User: Here is the target, a TfoX/Sxy family protein from Xanthomonadales: MTQGRASKTNLASEYVAYIADQLSAHREVQVKRFFGGVALLANNIQFAIIMKDTLYFCVHPDNRQHYLDRGMGPFTYQTAKGTVSVQRYYEVPADILEDSEILASWMDIAMVDARQ

And here is the starting minibinder: MDFEDLLELIEEVKNKLYLAYDAYFDDLPYAREEFEQAKERLKAVEEQLGEFGPVYAILKAALEKVEKIDIEEEGEDELNEAYNAIEDAWEEFQ

Where do they meet?

Reply: The site centers on the target's F34/F35 loop and nearby strands. From binder helix 1, Y18 and Y21 rest against target F35. From helix 4, N80 hydrogen-bonds to the target backbone at R33 and F35, while acidic residues reach target S7, K8 and R33. All structures and outcomes here are computed, not measured.

User: What does E87→L/D88→E do to the binder?

Reply: E87 hydrogen-bonds to target S7, while D88 touches K8 and forms a salt bridge with R33. The pair is predicted to be strongly deleterious, and no reliable pose emerges. Leucine cannot hydrogen-bond through its side chain, and glutamate may misplace the charge, but either could be responsible.

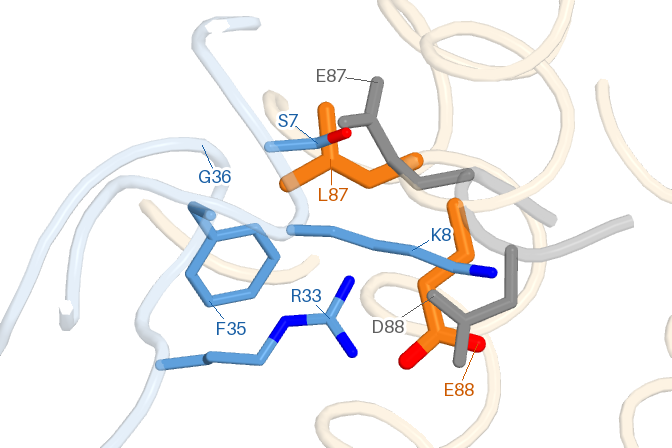
E87→L/D88→E overlaid on the earlier pose near target S7, K8 and R33, with old side chains gray, new ones orange and target residues blue. Throughout, dashed lines are the polar contacts of just the one model drawn; only those that persist from model to model count as bonds in the text.

User: And N84→M/D88→K?

Reply: Both original residues contact target R33. This variant is predicted to destabilize the complex greatly, leaving its placement uncertain. A lysine facing R33 and K8 would plausibly be repelled, though methionine may contribute.

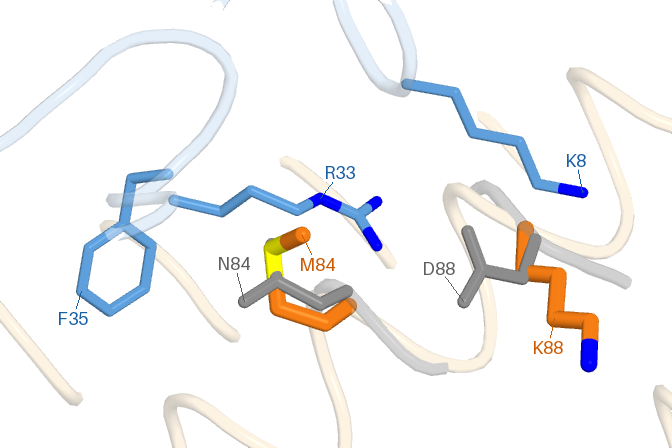
N84→M/D88→K overlaid on the earlier pose near target K8, R33 and F35.

User: What about D22→E/E92→D?

Reply: D22 grazes target V86, and E92 has no lasting partner. The swaps are predicted to be neutral. Both new residues only brush the target, and both keep their charge, which probably explains the indifference.

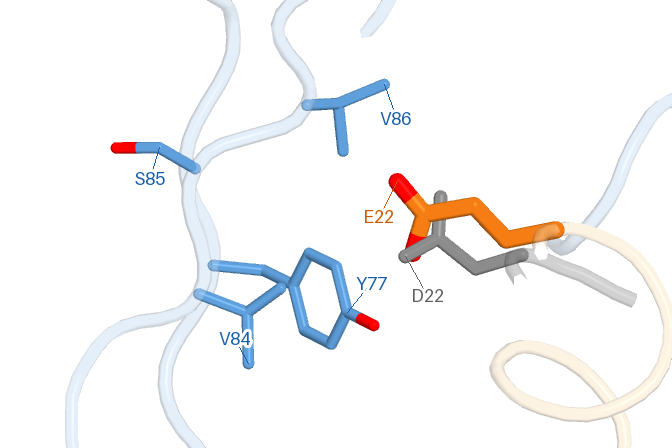
D22→E near target S85 and V86.

User: How does N15→D fare?

Reply: N15, in helix 1, makes no consistent target contact. The mutation is predicted to be beneficial and becomes the running best. D15 settles against target T79, and binder Y18 gains contact with F34, although E91 loses its hydrogen bond to S7. Helix 1 may simply sit more snugly.

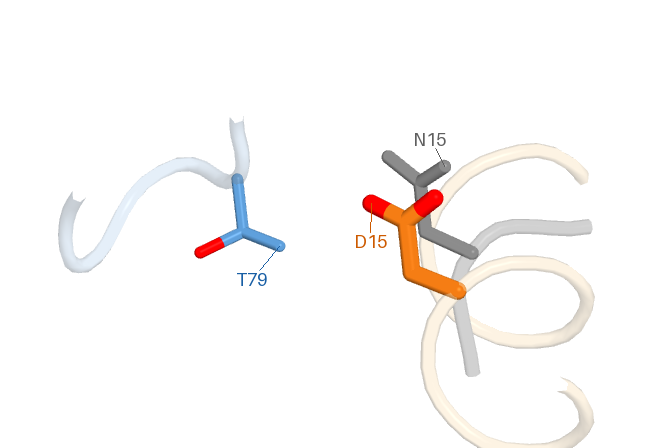
N15→D beside target T79.

User: What happens with L79→P/D88→N?

Reply: L79 skims target F35, and D88 pairs with R33. The combination is predicted to destabilize the complex. N88 still hydrogen-bonds to R33, and binder E91 picks up a salt bridge there. Proline may strain helix 4, or the lost charge may matter.

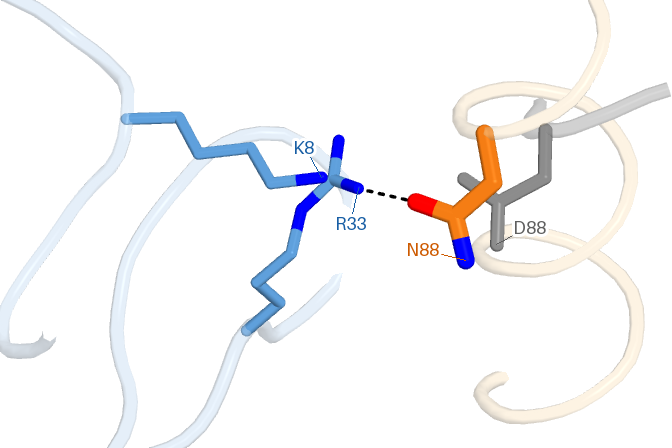
D88→N near target K8 and R33.

User: And D15→Y?

Reply: D15 lies against target T79. Tyrosine is predicted to be deleterious. It reaches V84 too, but the binder shifts, parting its Y18 from target F34 and its L19 from V84. The ring seems too bulky here.

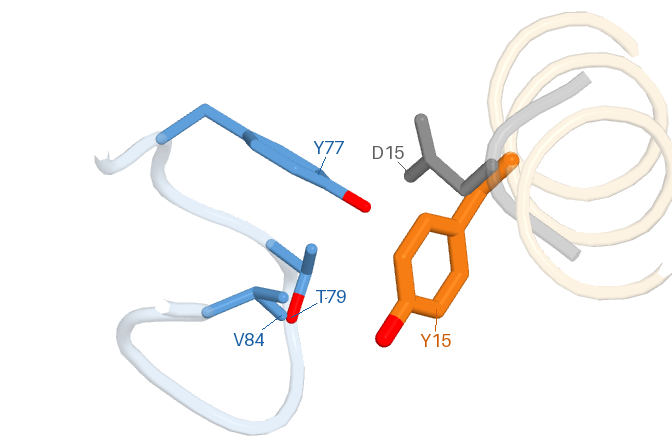
D15→Y near target Y77, T79 and V84.

User: What about Y21→M/D22→M?

Reply: Y21 packs against target F34 and F35, while D22 grazes V86. This pair is predicted to be deleterious. M21 keeps both partners and M22 contacts Y77 and V86, yet the pose moves and the same Y18 and L19 contacts disappear. A flexible chain may substitute poorly for the ring at 21.

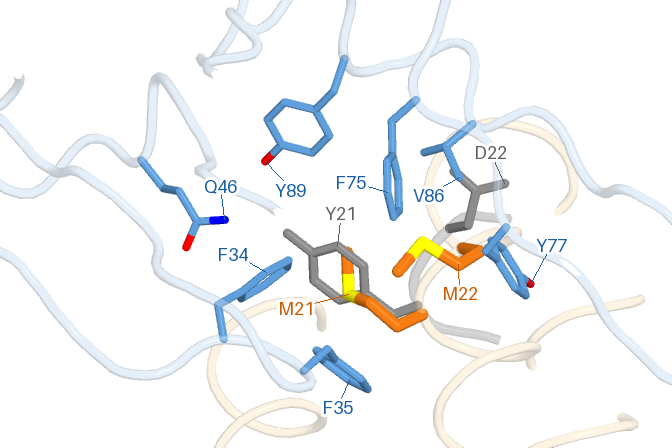
Y21→M/D22→M near target F34, F35, Y77 and V86.

User: What does A89→V do?

Reply: A89, in helix 4, has no regular target contact. Valine is predicted to destabilize the complex, and it finds no partner either. The contacts offer no clear explanation, though β-branched residues suit helices less well than alanine.

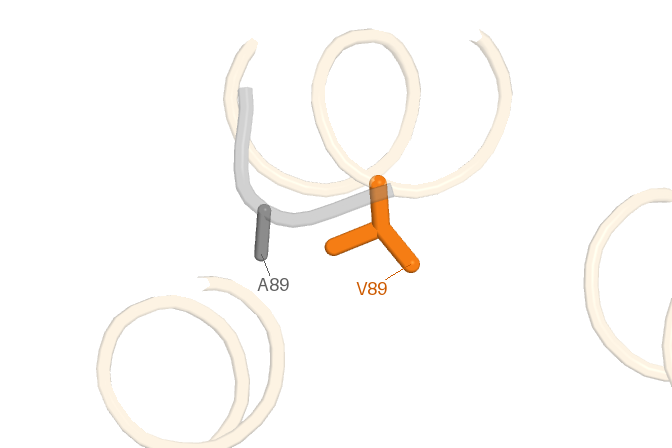
A89→V, with no target residue close enough to draw.

User: And D15→S/D88→M?

Reply: These aspartates meet target T79 and R33, respectively. Replacing both is predicted to be severely deleterious, with no dependable pose. Methionine cannot form the salt bridge, but serine may share the blame.

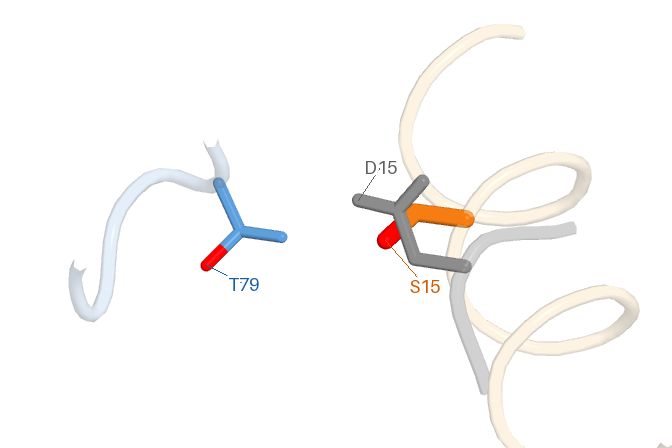
D15→S near target T79.

User: How about Y18→E/F25→N?

Reply: Y18 nestles among target F34, F35, F75, Y77 and V86, and F25 brushes R88. The predicted effect is neutral. E18 retains only F35 and Y77, and N25 loses contact. In the shifted pose, binder D22 hydrogen-bonds to Y77, perhaps compensating.

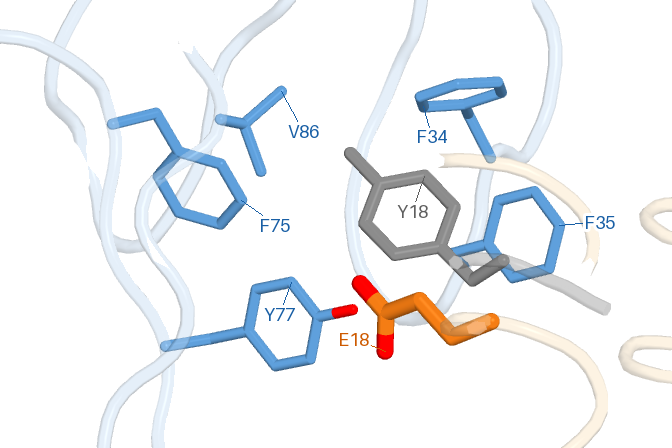
Y18→E near target F35, F75 and Y77.

User: What about Y18→F/Y21→W?

Reply: Y18 occupies that hydrophobic patch, with Y21 alongside on target F34 and F35. This variant is predicted to stabilize the complex substantially and becomes the running best. F18 keeps most of the patch, while W21 extends to V86 and R88, with a backbone hydrogen bond to the latter. The pose shifts, adding hydrogen bonds from binder D15 to the target's A80 backbone and from binder Y83 to Y77, plus a salt bridge from binder E76 to R88. The larger indole probably fills the site better, although both mutations may contribute.

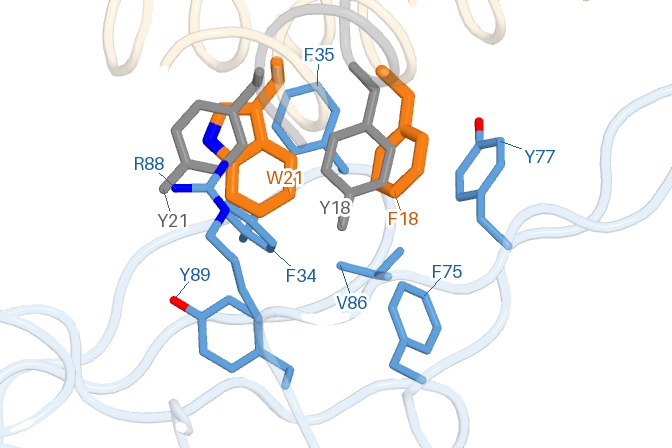
Y18→F/Y21→W among target F34, F35, F75, Y77, V86 and R88.

User: And L19→F?

Reply: L19 lightly touches target V84. Phenylalanine is predicted to be deleterious. It packs against Y77, T79 and V84, but binder D15 and Y83 lose their new hydrogen bonds. The added bulk apparently disturbs better interactions nearby.

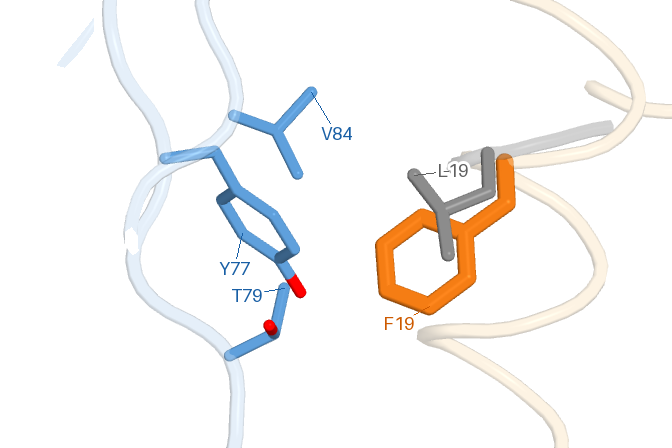
L19→F near target Y77, T79 and V84.

User: What does W21→Y do?

Reply: W21 spans target F34, F35, V86 and R88. Restoring tyrosine is predicted to destabilize the complex. It reaches only the phenylalanines, and the polar links gained by binder D15, E76 and Y83 vanish. Since F18 remains, this isolates a contribution from tryptophan, probably through its reach.

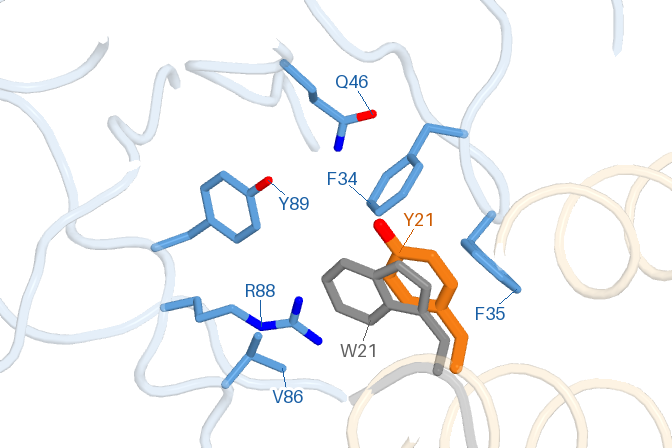
W21→Y near target F34, F35, V86 and R88.

User: How does Y83→A/E92→Y fare?

Reply: Y83 rests on target F35 and hydrogen-bonds to Y77, whereas E92 has no stable contact. The pair is predicted to be highly deleterious. A83 still touches F35 but cannot bond to Y77, and binder N80 loses its bond to the F35 backbone. Y92 finds no partner, making the missing ring at 83 the likelier cause.

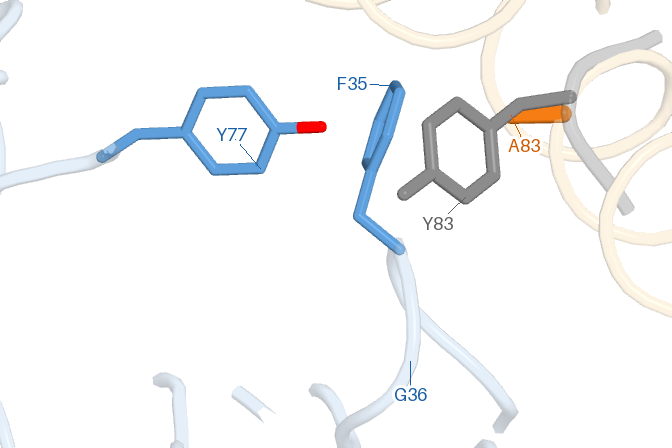
Y83→A near target F35, G36 and Y77.

User: And W21→F/N84→E?

Reply: W21 bridges the target's phenylalanine loop and R88, and N84 packs on R33 with a backbone hydrogen bond. A large destabilization is predicted. E84 adds a salt bridge to R33 and bonds to the F35 and G36 backbone, but F21 loses V86 and R88. Shrinking the tryptophan again seems costly, though E84 may also hurt despite its contacts.

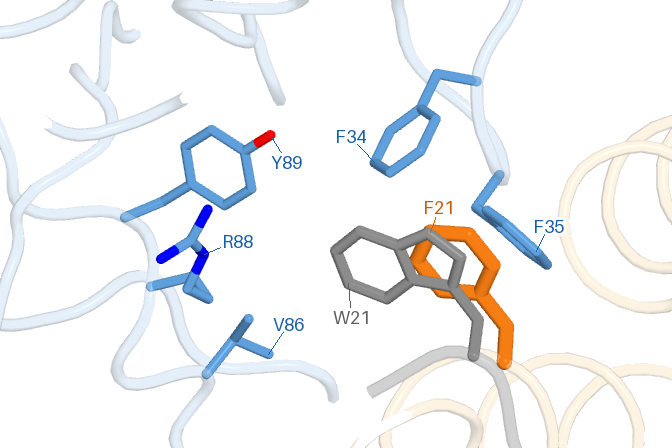
W21→F near target F34, F35, V86 and R88.

User: What about F25→Y/E91→D?

Reply: F25 skims target R88, and E91 lies against K8. Together the mutations are predicted to be neutral. Y25 behaves like F25, and D91 lets go of K8, suggesting that contact is dispensable.

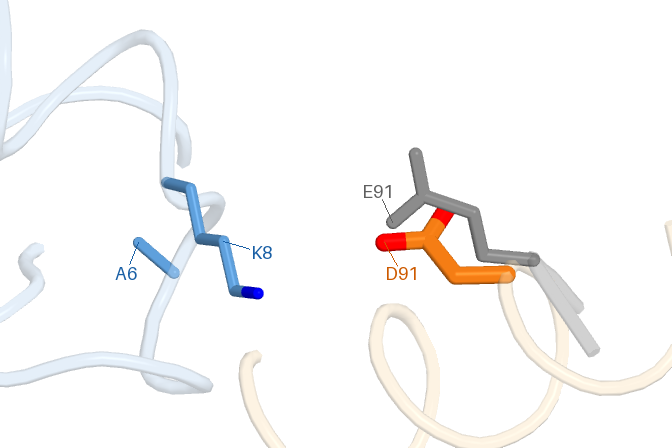
E91→D near target A6 and K8.

User: And D22→Y?

Reply: D22 makes glancing contacts with target V84, S85, V86 and R88. The prediction is neutral. Y22 packs on both valines and bonds to the S85 backbone, but binder F18 loses V86, W21 stops packing on R88, and the E76 salt bridge breaks. Gains and losses appear to cancel.

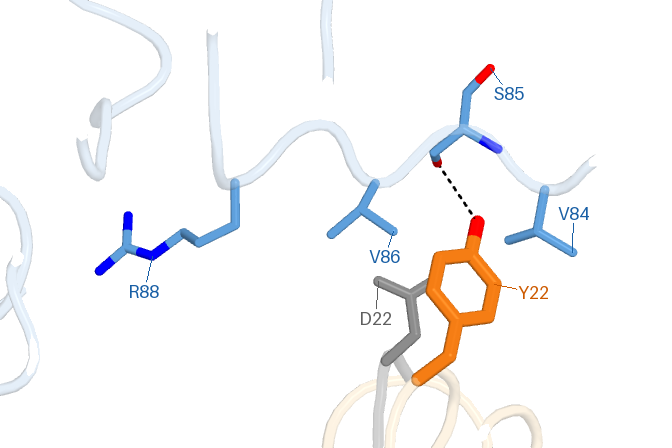
D22→Y near target V84, S85, V86 and R88.

User: What does R32→K/E46→L do?

Reply: Both sit in binder helix 2 without steady target contacts. The pair is predicted to be beneficial and becomes the running best. Neither new residue engages the target, though binder F25 now packs on R88 and N84 loses its backbone hydrogen bond to R33. Any effect is presumably indirect, and the contacts do not explain it.

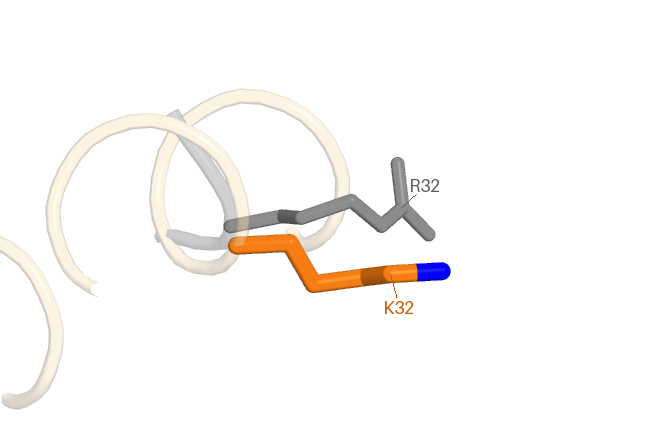
R32→K, with no target residue close enough to draw.

User: Which design is best overall, and what does this target want?

Reply: The best carries N15→D/Y18→F/Y21→W/R32→K/E46→L: MDFEDLLELIEEVKDKLFLAWDAYFDDLPYAKEEFEQAKERLKAVLEQLGEFGPVYAILKAALEKVEKIDIEEEGEDELNEAYNAIEDAWEEFQ

It is predicted to bind far better than the start, with a confidently modelled interface.

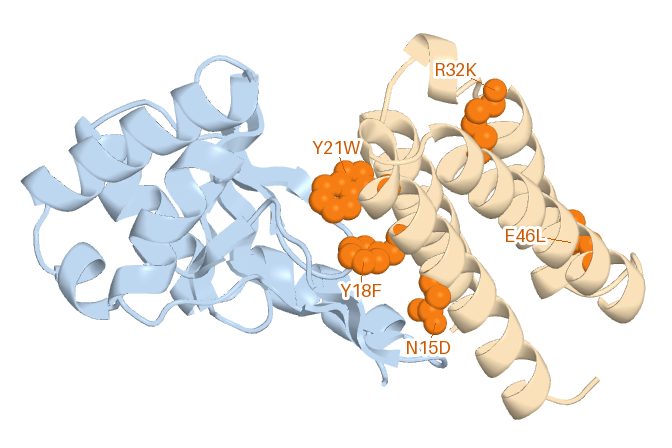
The final complex, with the target pale blue, the binder pale orange and side chains that differ from the start as orange spheres.

The predictions favor aromatic coverage of the target's hydrophobic patch, bordered by polar anchors. Tryptophan at binder position 21 has the clearest support, spanning target F34 and F35 through to R88 and Y89. Phenylalanine at 18 fits against F35, F75 and Y77, although that position appears more forgiving. Tyrosine at 83 supplies both a ring for F35 and a hydrogen bond to Y77.

Around them, the predictions favor aspartate at 15 beside target T79 and A80. The best design also keeps N80 bonding to the target backbone, E76 paired with R88 and D88 paired with R33. Every variant altering D88 is predicted to be deleterious, though each carries a second mutation.

They disfavor bulky rings at 15 and 19, smaller residues at 21 and valine at 89, and they suggest caution with proline in helix 4. Positions 22, 25 and 91 tolerate some change. Extra contacts bring no predicted gain when they displace those already holding the binder in place.